Our target was the transcriptional regulator MraZ from Eubacteriales, and we started from an 82-residue helical minibinder.

Target sequence: MLGGEYRHTLDPKNRIFTPAKLRDELGSTFCVAKSLRDKCLKVFSLAGWEAYLAPLREQNRKLQDQVFRILNSTSAQVTPDAQGRILLTQELVDYAEIEKNAVVVGCGDYAEIWSEENYEKMKSETDMADILRQLEELGL

Starting design: SEEEEEEREAVRVFKKILREAKEASKNKDADALMRLLIETAEYMENSKSPLIQQMRNYVLDEVLRMLLKVAREQQEEEKAAQ

Co-folded model of the target and the binder:
Amino acid sequence: MLGGEYRHTLDPKNRIFTPAKLRDELGSTFCVAKSLRDKCLKVFSLAGWEAYLAPLREQNRKLQDQVFRILNSTSAQVTPDAQGRILLTQELVDYAEIEKNAVVVGCGDYAEIWSEENYEKMKSETDMADILRQLEELGL
Amino acid sequence: SEEEEEEREAVRVFKKILREAKEASKNKDADALMRLLIETAEYMENSKSPLIQQMRNYVLDEVLRMLLKVAREQQEEEKAAQ
């Protein structure tokens, strides 16, 4: 189970340390994907990513291919270097809005990487409730 | 304004997708959920409106959750029937 909260910095080359405890669970190569709901990144072991998507593999093959294309276009495989750092693509860094200070948090079956600013906002707000309220206020 | 009209239309579309997704989920219709996910992913993909992008992301997540739930239930039902 992936757990803990770790504060690290993104260096000028878009590298960030992965905590050793998380690397032990994630393996030597793992997956970083955009979170659909939040402006953060999800981190899965390769086996965890496969398990996440496994139910879709038994569905309509034509539709399944299109869904996988959508989901996989948001992800990259990473391998930590000798110091335990992973290189994030600029697209992932921009999506998560990480400038320098980041939080890596274990969430059981996956970990998350947040900008520190967005992480603190998330802890103080409920984005889902805000979105639902906005929809209601528009009278729809 | 043109932006406000676009946002109202987007809200209408996203609410319709959510209604259809909830119905498809009740009917255990994974094909419909996959079509709705694809439709949502393609709709207003390049919009610069923060509101539209937030709604789009929320709807994508909700439809995906429903889809994975239905797919998992069907997989489990097939295993139990063997």

The binder's second helix laid Met34, Leu37, Ile38 and Ala41 along a hydrophobic stretch of the target that included Leu63, Val67 and Ile70. Its third helix ran from the target's Met128 and Leu132, past the Leu36–Arg37 loop, to Tyr52, Pro55 and Leu56. The first helix touched the target's tail at Leu135 and Leu140.

Every structure and outcome here was computed rather than measured, so each statement about binding is a prediction. Mutations are always in the binder, and the residues they contact are the target's.

## Mutant 1

We began with Asp31→Asn, Ala41→Leu, Ala71→Asp and Gln75→Asn. Asp31 had rested on Leu63, Ala41 on Ile70, and Ala71 on Pro55 and Gln59, while Gln75 only grazed Pro55.

The predicted change in binding was a large decrease, and no reliable pose emerged. Perhaps the two alanines occupied spaces too tight for added bulk or charge.

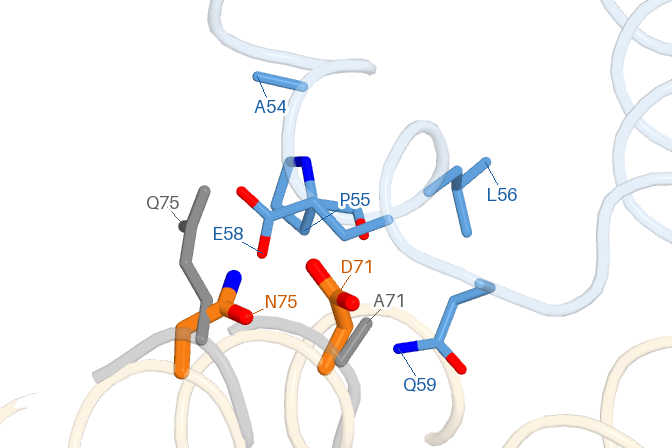
Ala71→Asp and Gln75→Asn, laid onto the earlier pose near the target's Pro55 and Gln59, with old side chains gray, new ones orange and target residues blue. These views use one predicted model apiece and draw its polar contacts as dashes; a bond that most other predictions lack is treated as absent in the text.

## Mutant 2

Next came Asp31→Glu, Leu37→Met and Leu68→Trp. The original residues touched Leu63, Val67, and the Tyr52–Leu56 pair, respectively.

The likely effect in the model was much weaker binding. The binder could not be placed with confidence, though tryptophan may have been too large for position 68.

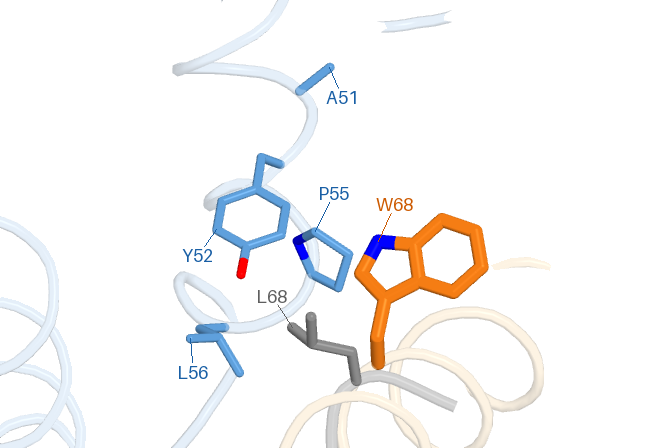
Leu68→Trp beside the target's Tyr52, Pro55 and Leu56.

## Mutant 3

This mutant combined Lys15→Leu, Gln54→Arg and Leu60→Met. Lys15 had hydrogen-bonded to the backbone of Leu140, Gln54 brushed Ile131, and Leu60 lay against Leu36.

With these applied, predicted binding was roughly maintained, and we kept the starting design. Leu15 met Leu132, Glu136 and Leu140, and Met60 stayed on Leu36. Arg54 formed a salt bridge with Glu125, hydrogen-bonded to the Thr126 backbone and leaned on Met128. Lost contacts, including the binder's Met34 with Asn60, may have offset these gains.

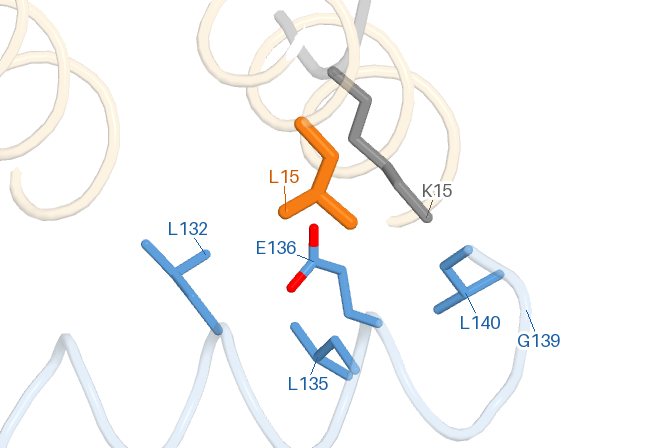
Lys15→Leu among the target's Leu132, Glu136 and Leu140.

## Mutant 4

Here we had Arg12→Leu, Arg35→Ala, Leu37→Trp and Leu60→Val. Arg12 had no lasting contact, while Arg35 touched Leu63, Leu37 touched Val67, and Leu60 touched Leu36.

The modelled interface came out far worse than that of the best design so far. Trp37 reached Val67, Ile70 and Leu71, and Val60 kept Leu36, but Ala35 let go of Leu63 and the binder's Leu64 lost Leu71. The big indole may have crowded out its neighbour.

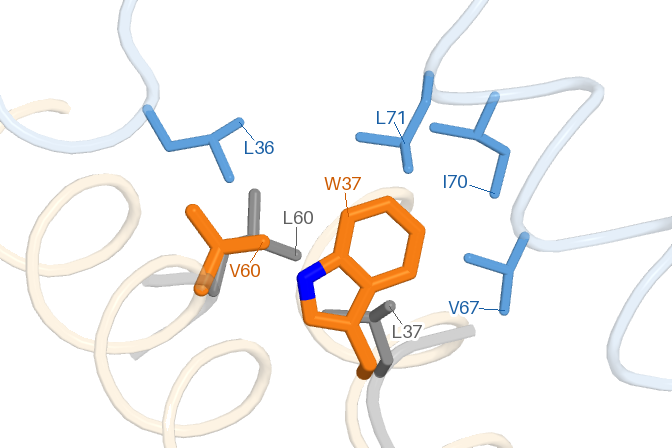
Leu37→Trp and Leu60→Val near the target's Leu36, Val67, Ile70 and Leu71.

## Mutant 5

The mutations were Ile38→Val, Leu60→Gly, Glu62→Arg and Leu67→Val. Ile38 had covered Gln66, Val67 and Ile70, Leu60 met Leu36, and Leu67 met Leu56. Glu62 had no regular partner.

Computed binding fell sharply, with no dependable pose. Shrinking three hydrophobic side chains together probably removed too much packing, and glycine can also loosen a helix.

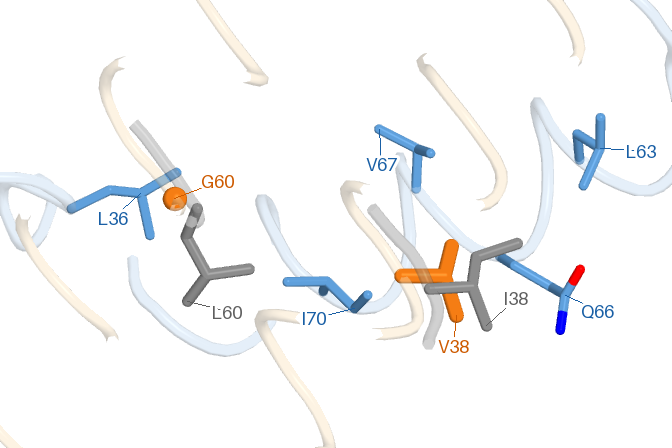
Ile38→Val and Leu60→Gly near the target's Leu36, Gln66, Val67 and Ile70.

## Mutant 6

We then tried Met34→His, Arg35→Ala and Arg65→Lys. Met34 had nestled among Gln59, Asn60, Leu63 and Val67. Arg35 touched Leu63, and Arg65 sat near the target's similarly charged Arg37.

Binding was expected to get much weaker, and the pose was uncertain. A polar ring and a lone methyl group plausibly covered the target's Leu63 less well than two long, flexible side chains.

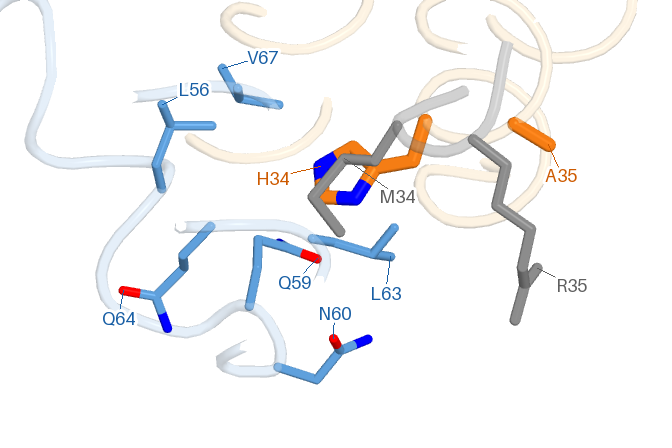
Met34→His and Arg35→Ala near the target's Gln59, Leu63 and Val67.

## Mutant 7

This one carried Lys15→Leu, Lys22→Arg and Leu37→Phe. Lys15 had bonded to the Leu140 backbone, Lys22 had no consistent contact, and Leu37 touched only Val67.

With these in place, predicted binding was enhanced, and all three were carried forward in the new best design so far. Phe37 spanned Leu36, Val67, Ile70 and Leu71, apparently filling a hydrophobic hollow without tryptophan's bulk. Arg22 formed a salt bridge with Glu136, Leu15 settled against the target's tail, and the binder's Arg19 took over the bond to Leu140. Since Leu15 had also appeared in the neutral third mutant, Phe37 and Arg22 were the likelier contributors.

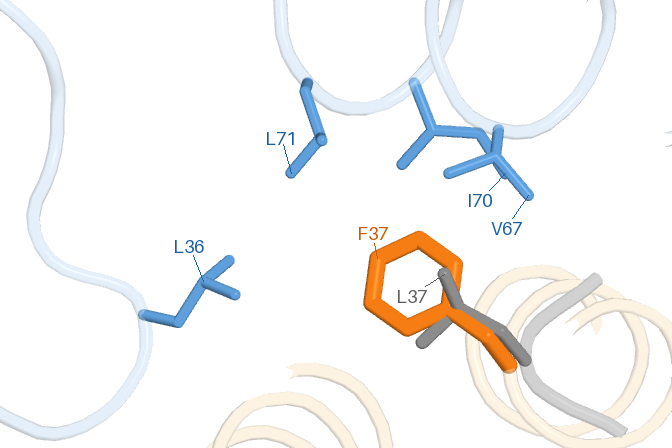
Leu37→Phe among the target's Leu36, Val67, Ile70 and Leu71.

## Mutant 8

On that design came Met34→Gln, Tyr58→Val and Leu64→Trp. Met34 had touched Gln59, Leu63 and Val67, Tyr58 lay across Arg37, Met128, Ala129 and Leu132, and Leu64 met Leu36 and Leu71.

The predicted interface was worse than that of the best design so far. Trp64 reached further and hydrogen-bonded to Tyr52, while Gln34 traded Gln59 for a bond to the Gln64 backbone. However, Val58 missed Arg37, and the binder's Leu68 lost Leu56. The new contacts may not have repaid the disturbed packing.

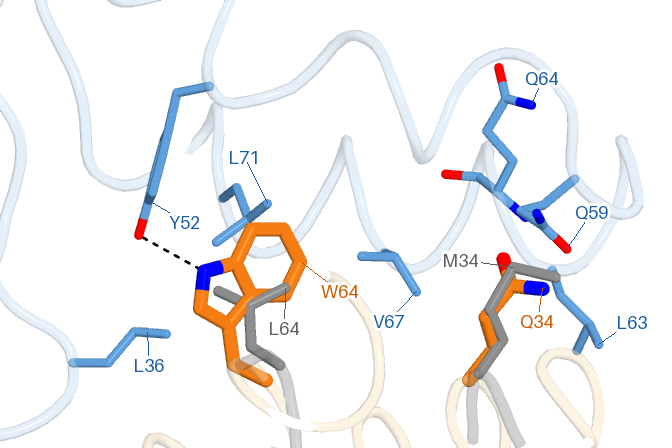
Met34→Gln and Leu64→Trp near the target's Tyr52, Leu63, Val67 and Leu71.

## Mutant 9

Next were Asp61→Val, Leu67→Met and Gln75→Arg. Asp61 had lain against Arg37 in a salt bridge, Leu67 touched Leu56, and Gln75 hydrogen-bonded to Glu58.

The computed change was a large decrease in binding. Val61 left Arg37 for Leu36 and Tyr95, Met67 kept Leu56, and Arg75 made a salt bridge with Glu58. Uncovering the target's Arg37 may have mattered, but the contacts did not explain so large a drop.

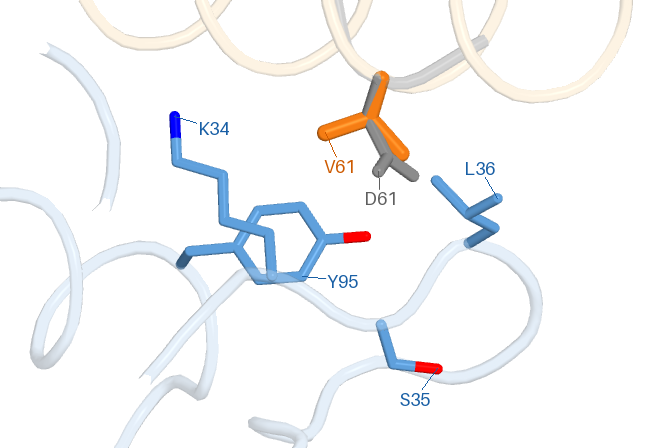
Asp61→Val near the target's Leu36 and Tyr95, with the old binder laid onto the new pose.

## Mutant 10

This mutant had Arg22→Lys, Ala30→Gln and Gln75→Lys. Arg22 had paired with Glu136, Ala30 skimmed Gln59, and Gln75 bonded to Glu58.

The predicted effect was much weaker binding. Neither Lys22 nor Gln30 held a partner, and Lys75 shifted to Pro55. The binder's Met34, Ala71 and Gln74 all lost Gln59. Giving up both that cluster and the Glu136 salt bridge offered a plausible explanation.

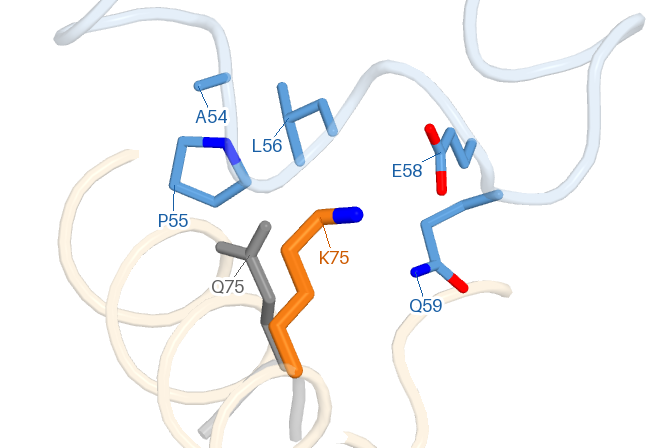
Gln75→Lys near the target's Pro55, Glu58 and Gln59.

## Mutant 11

Then came Arg8→Met, Gln54→Arg and Glu78→Lys. Arg8 had no stable contact, Gln54 rested on Met128, and Glu78 sat near the target's Glu58, another negative charge.

With these applied, modelled binding was enhanced, so this became the best design so far. Met8 touched Leu140, Arg54 kept Met128 and added a bond to the Thr126 backbone, and Lys78 lightly touched Glu58. Relieving charge repulsion probably helped, although no mutation was tested alone.

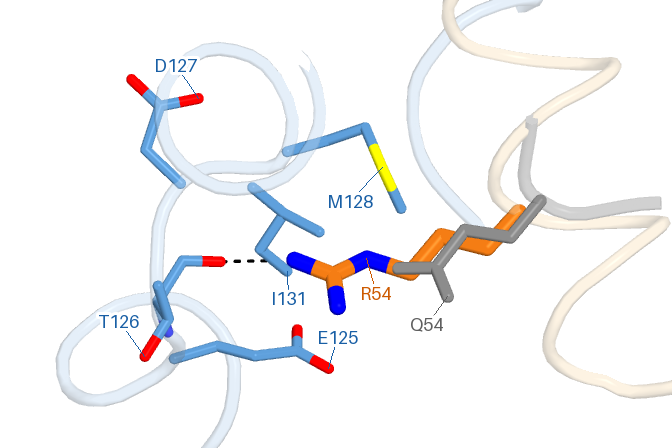
Gln54→Arg beside the target's Glu125, Thr126 and Met128.

## Mutant 12

We moved on to Arg35→Glu, Asn57→Gly, Leu60→Met and Asp61→Tyr. Arg35 had touched Leu63. The others faced the target's loop, with Asn57 on Leu36 and Arg37, Leu60 on Leu36, and Asp61 salt-bridged to Arg37.

The predicted interface was better than that of the best design so far, and all four mutations were kept. Glu35 and Met60 retained their partners, Gly57 hardly touched the loop, and Tyr61 lay against Arg37. An aromatic ring can pair well with arginine, and glycine may have made room for it. That remained a guess, since the salt bridge went, as did the binder's contacts from Leu64 to Leu36 and from Gln75 to Glu58.

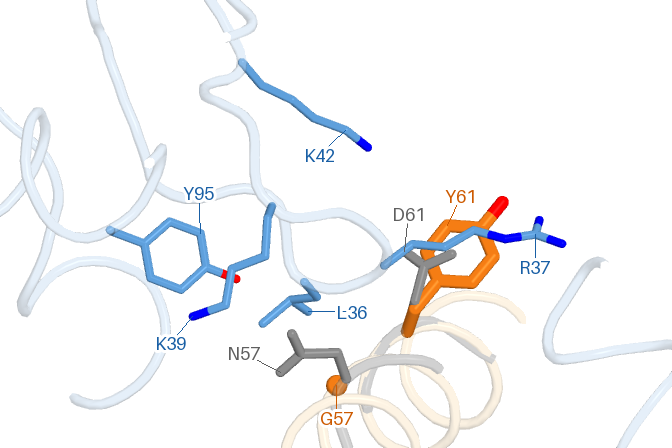
Asp61→Tyr and Asn57→Gly beside the target's Leu36 and Arg37.

## Mutant 13

The next set was Phe37→Ile, Arg54→Lys and Leu68→Ile. Phe37 had spanned Leu36, Val67, Ile70 and Leu71, Arg54 engaged Glu125, Thr126 and Met128, and Leu68 sat on Tyr52 and Leu56.

Predicted binding dropped steeply. Ile37 reached only Val67, which the binder's Ile38 now lost. Lys54 kept the salt bridge but not the backbone bond, and Ile68 held both partners. An underfilled hollow at position 37 seemed the likeliest cause.

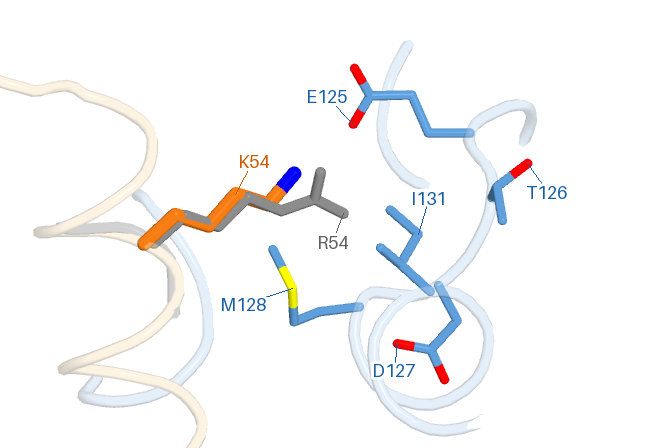
Arg54→Lys beside the target's Glu125, Thr126 and Met128.

## Mutant 14

Here the mutations were Tyr58→Glu, Tyr61→Arg and Leu64→Asn. Both tyrosines had touched Arg37, with Tyr58 also covering Met128, Ala129 and Leu132. Leu64 met Leu71.

Binding was predicted to become far weaker, and no trustworthy pose was found. Polar side chains probably suited the hydrophobic patches poorly, and Arg61 may have repelled the target's Arg37.

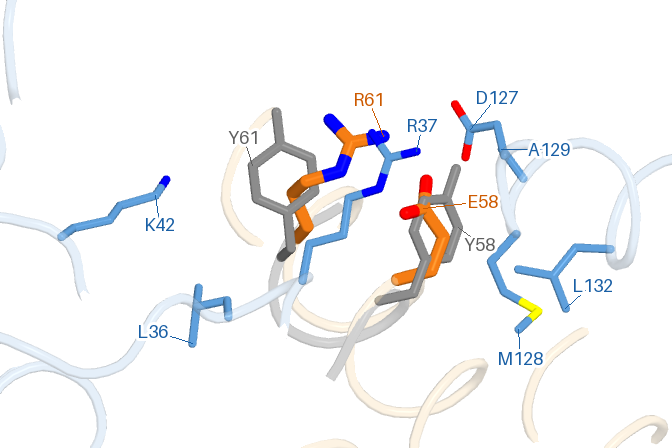
Tyr58→Glu and Tyr61→Arg near the target's Arg37, Met128 and Leu132.

## Mutant 15

This mutant brought Met34→Leu, Glu35→Asp and Ala71→Thr. Met34 had touched Gln59, Leu63 and Val67, Glu35 touched Leu63, and Ala71 sat on Pro55 and Gln59.

With these in place, computed binding was greatly reduced. Leu34 and Thr71 both lost Gln59, and Asp35 scarcely reached Leu63. The binder's Asp31 also lost Leu63, and its Phe37 lost Leu36 and Leu71, suggesting that modest changes in shape had unseated the second helix.

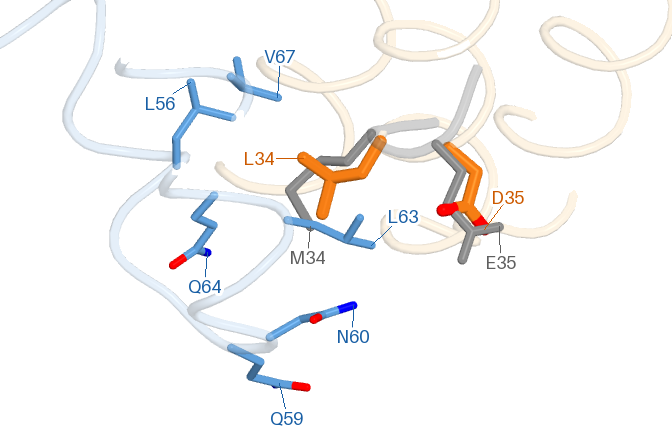
Met34→Leu and Glu35→Asp near the target's Gln59, Leu63 and Val67.

## Mutant 16

Next came Met34→Val, Tyr58→Phe and Leu64→Arg. Met34 had lain among Gln59, Leu63 and Val67, Tyr58 bridged Arg37 and the Met128 patch, and Leu64 touched Leu71.

The modelled interface was far worse than that of the best design so far, with no convincing pose. Burying a charge at position 64 or shortening position 34 seemed likelier causes than losing the tyrosine's hydroxyl.

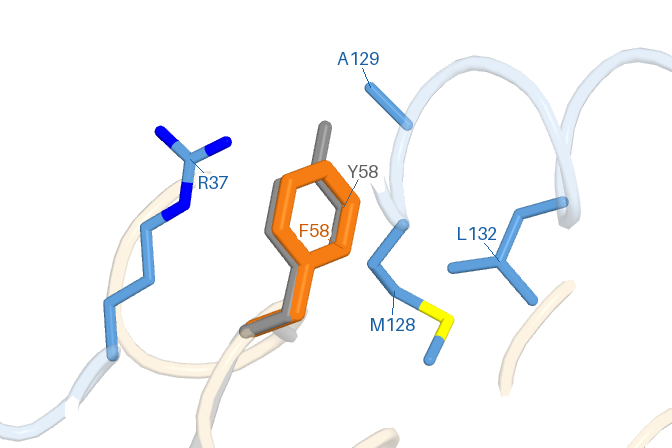
Tyr58→Phe among the target's Arg37, Met128, Ala129 and Leu132.

## Mutant 17

We also tried Asp31→Gly, Leu51→Ile, Gly57→Phe and Tyr61→Met. Asp31 had touched Leu63 and Tyr61 touched Arg37, while Leu51 grazed Met128 and Gly57 grazed Leu36 and Arg37.

The predicted change was a large loss of binding, and the binder's placement was unresolved. A phenyl ring at position 57 may have collided with the target's loop.

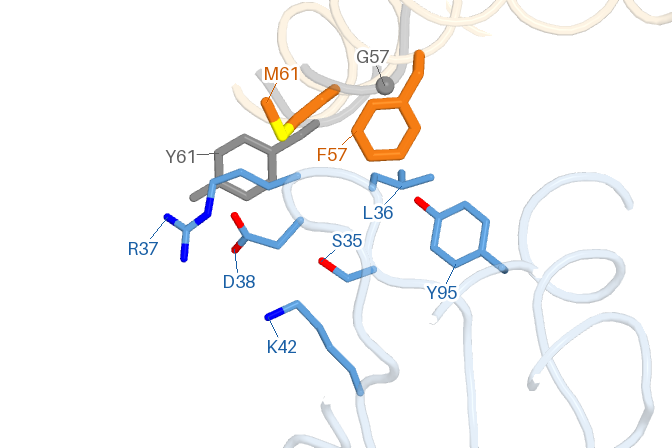
Tyr61→Met and Gly57→Phe near the target's Leu36 and Arg37.

## Mutant 18

This set was Met34→Tyr, Tyr58→Leu and Tyr61→Gln. Met34 had touched Gln59, Leu63 and Val67, and both tyrosines met Arg37, with Tyr58 extending to Met128, Ala129 and Leu132.

The expected effect was much weaker binding. Leu58 and Gln61 kept the same partners, while Tyr34 lost Gln59 and gained Leu56 and Gln64. Elsewhere, the binder's Asp31 gained a salt bridge with the target's Arg61, but Leu15 lost Leu132, Ala41 lost Ile70, and Arg54 lost its backbone bond. The bulkier residue at position 34 may have shifted the whole binder.

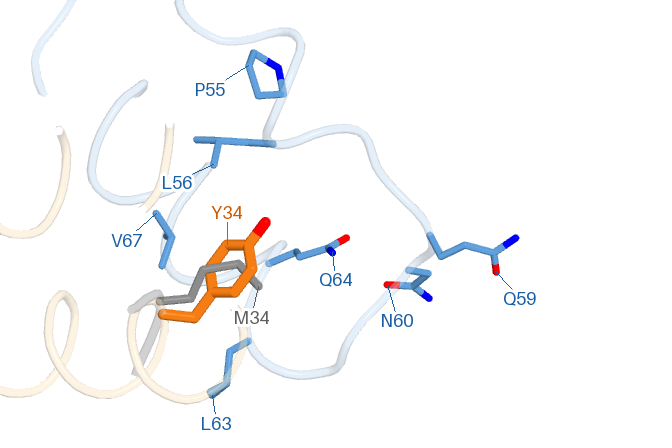
Met34→Tyr near the target's Leu56, Leu63, Gln64 and Val67.

## The design and its target

The best design overall was mutant 12, which also carried the mutations of mutants 7 and 11. It was predicted to bind far better than the starting design, with a confidently modelled interface. In that model Lys78 formed a salt bridge with the target's Glu58, while Met8 was not among the main contacts.

Final design: SEEEEEEMEAVRVFLKILREAREASKNKDADALMELFIETAEYMENSKSPLIQRMRGYVMYEVLRMLLKVAREQQEEKKAAQ

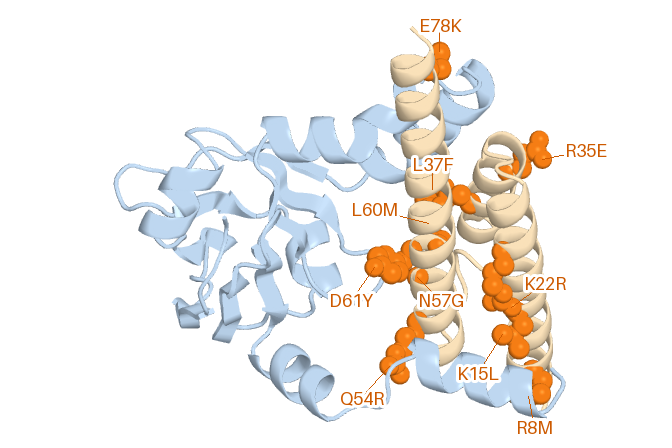
The whole final complex, with the target pale blue, the binder pale orange and side chains that differ from the start as orange spheres.

So what did MraZ want? Mutations always came in groups, which left each position's role an inference, but the predictions favored a closely fitted hydrophobic centre. On the second helix, that meant flexible Met34 against the target's Gln59, Leu63 and Val67, and Phe37 in the hollow between Leu36, Val67, Ile70 and Leu71, supported by Ile38 and a small Ala41. On the third, it meant Leu64, Leu67 and Leu68 over the target's Leu71, Leu56 and Tyr52, and a small Ala71 beside Pro55 and Gln59. The target's loop suited tyrosines at binder positions 58 and 61, leucine or methionine at 60, and little bulk at 57.

Around the rim, the predictions favored Leu15 on the target's hydrophobic tail, and positive side chains facing its glutamates: Arg22 for Glu136, Arg54 for Glu125 and Lys78 for Glu58. They disfavored mutants that replaced Met34, shortened position 35, put polar residues at 64, introduced tryptophan into the centre, or gave up contact with the target's Gln59.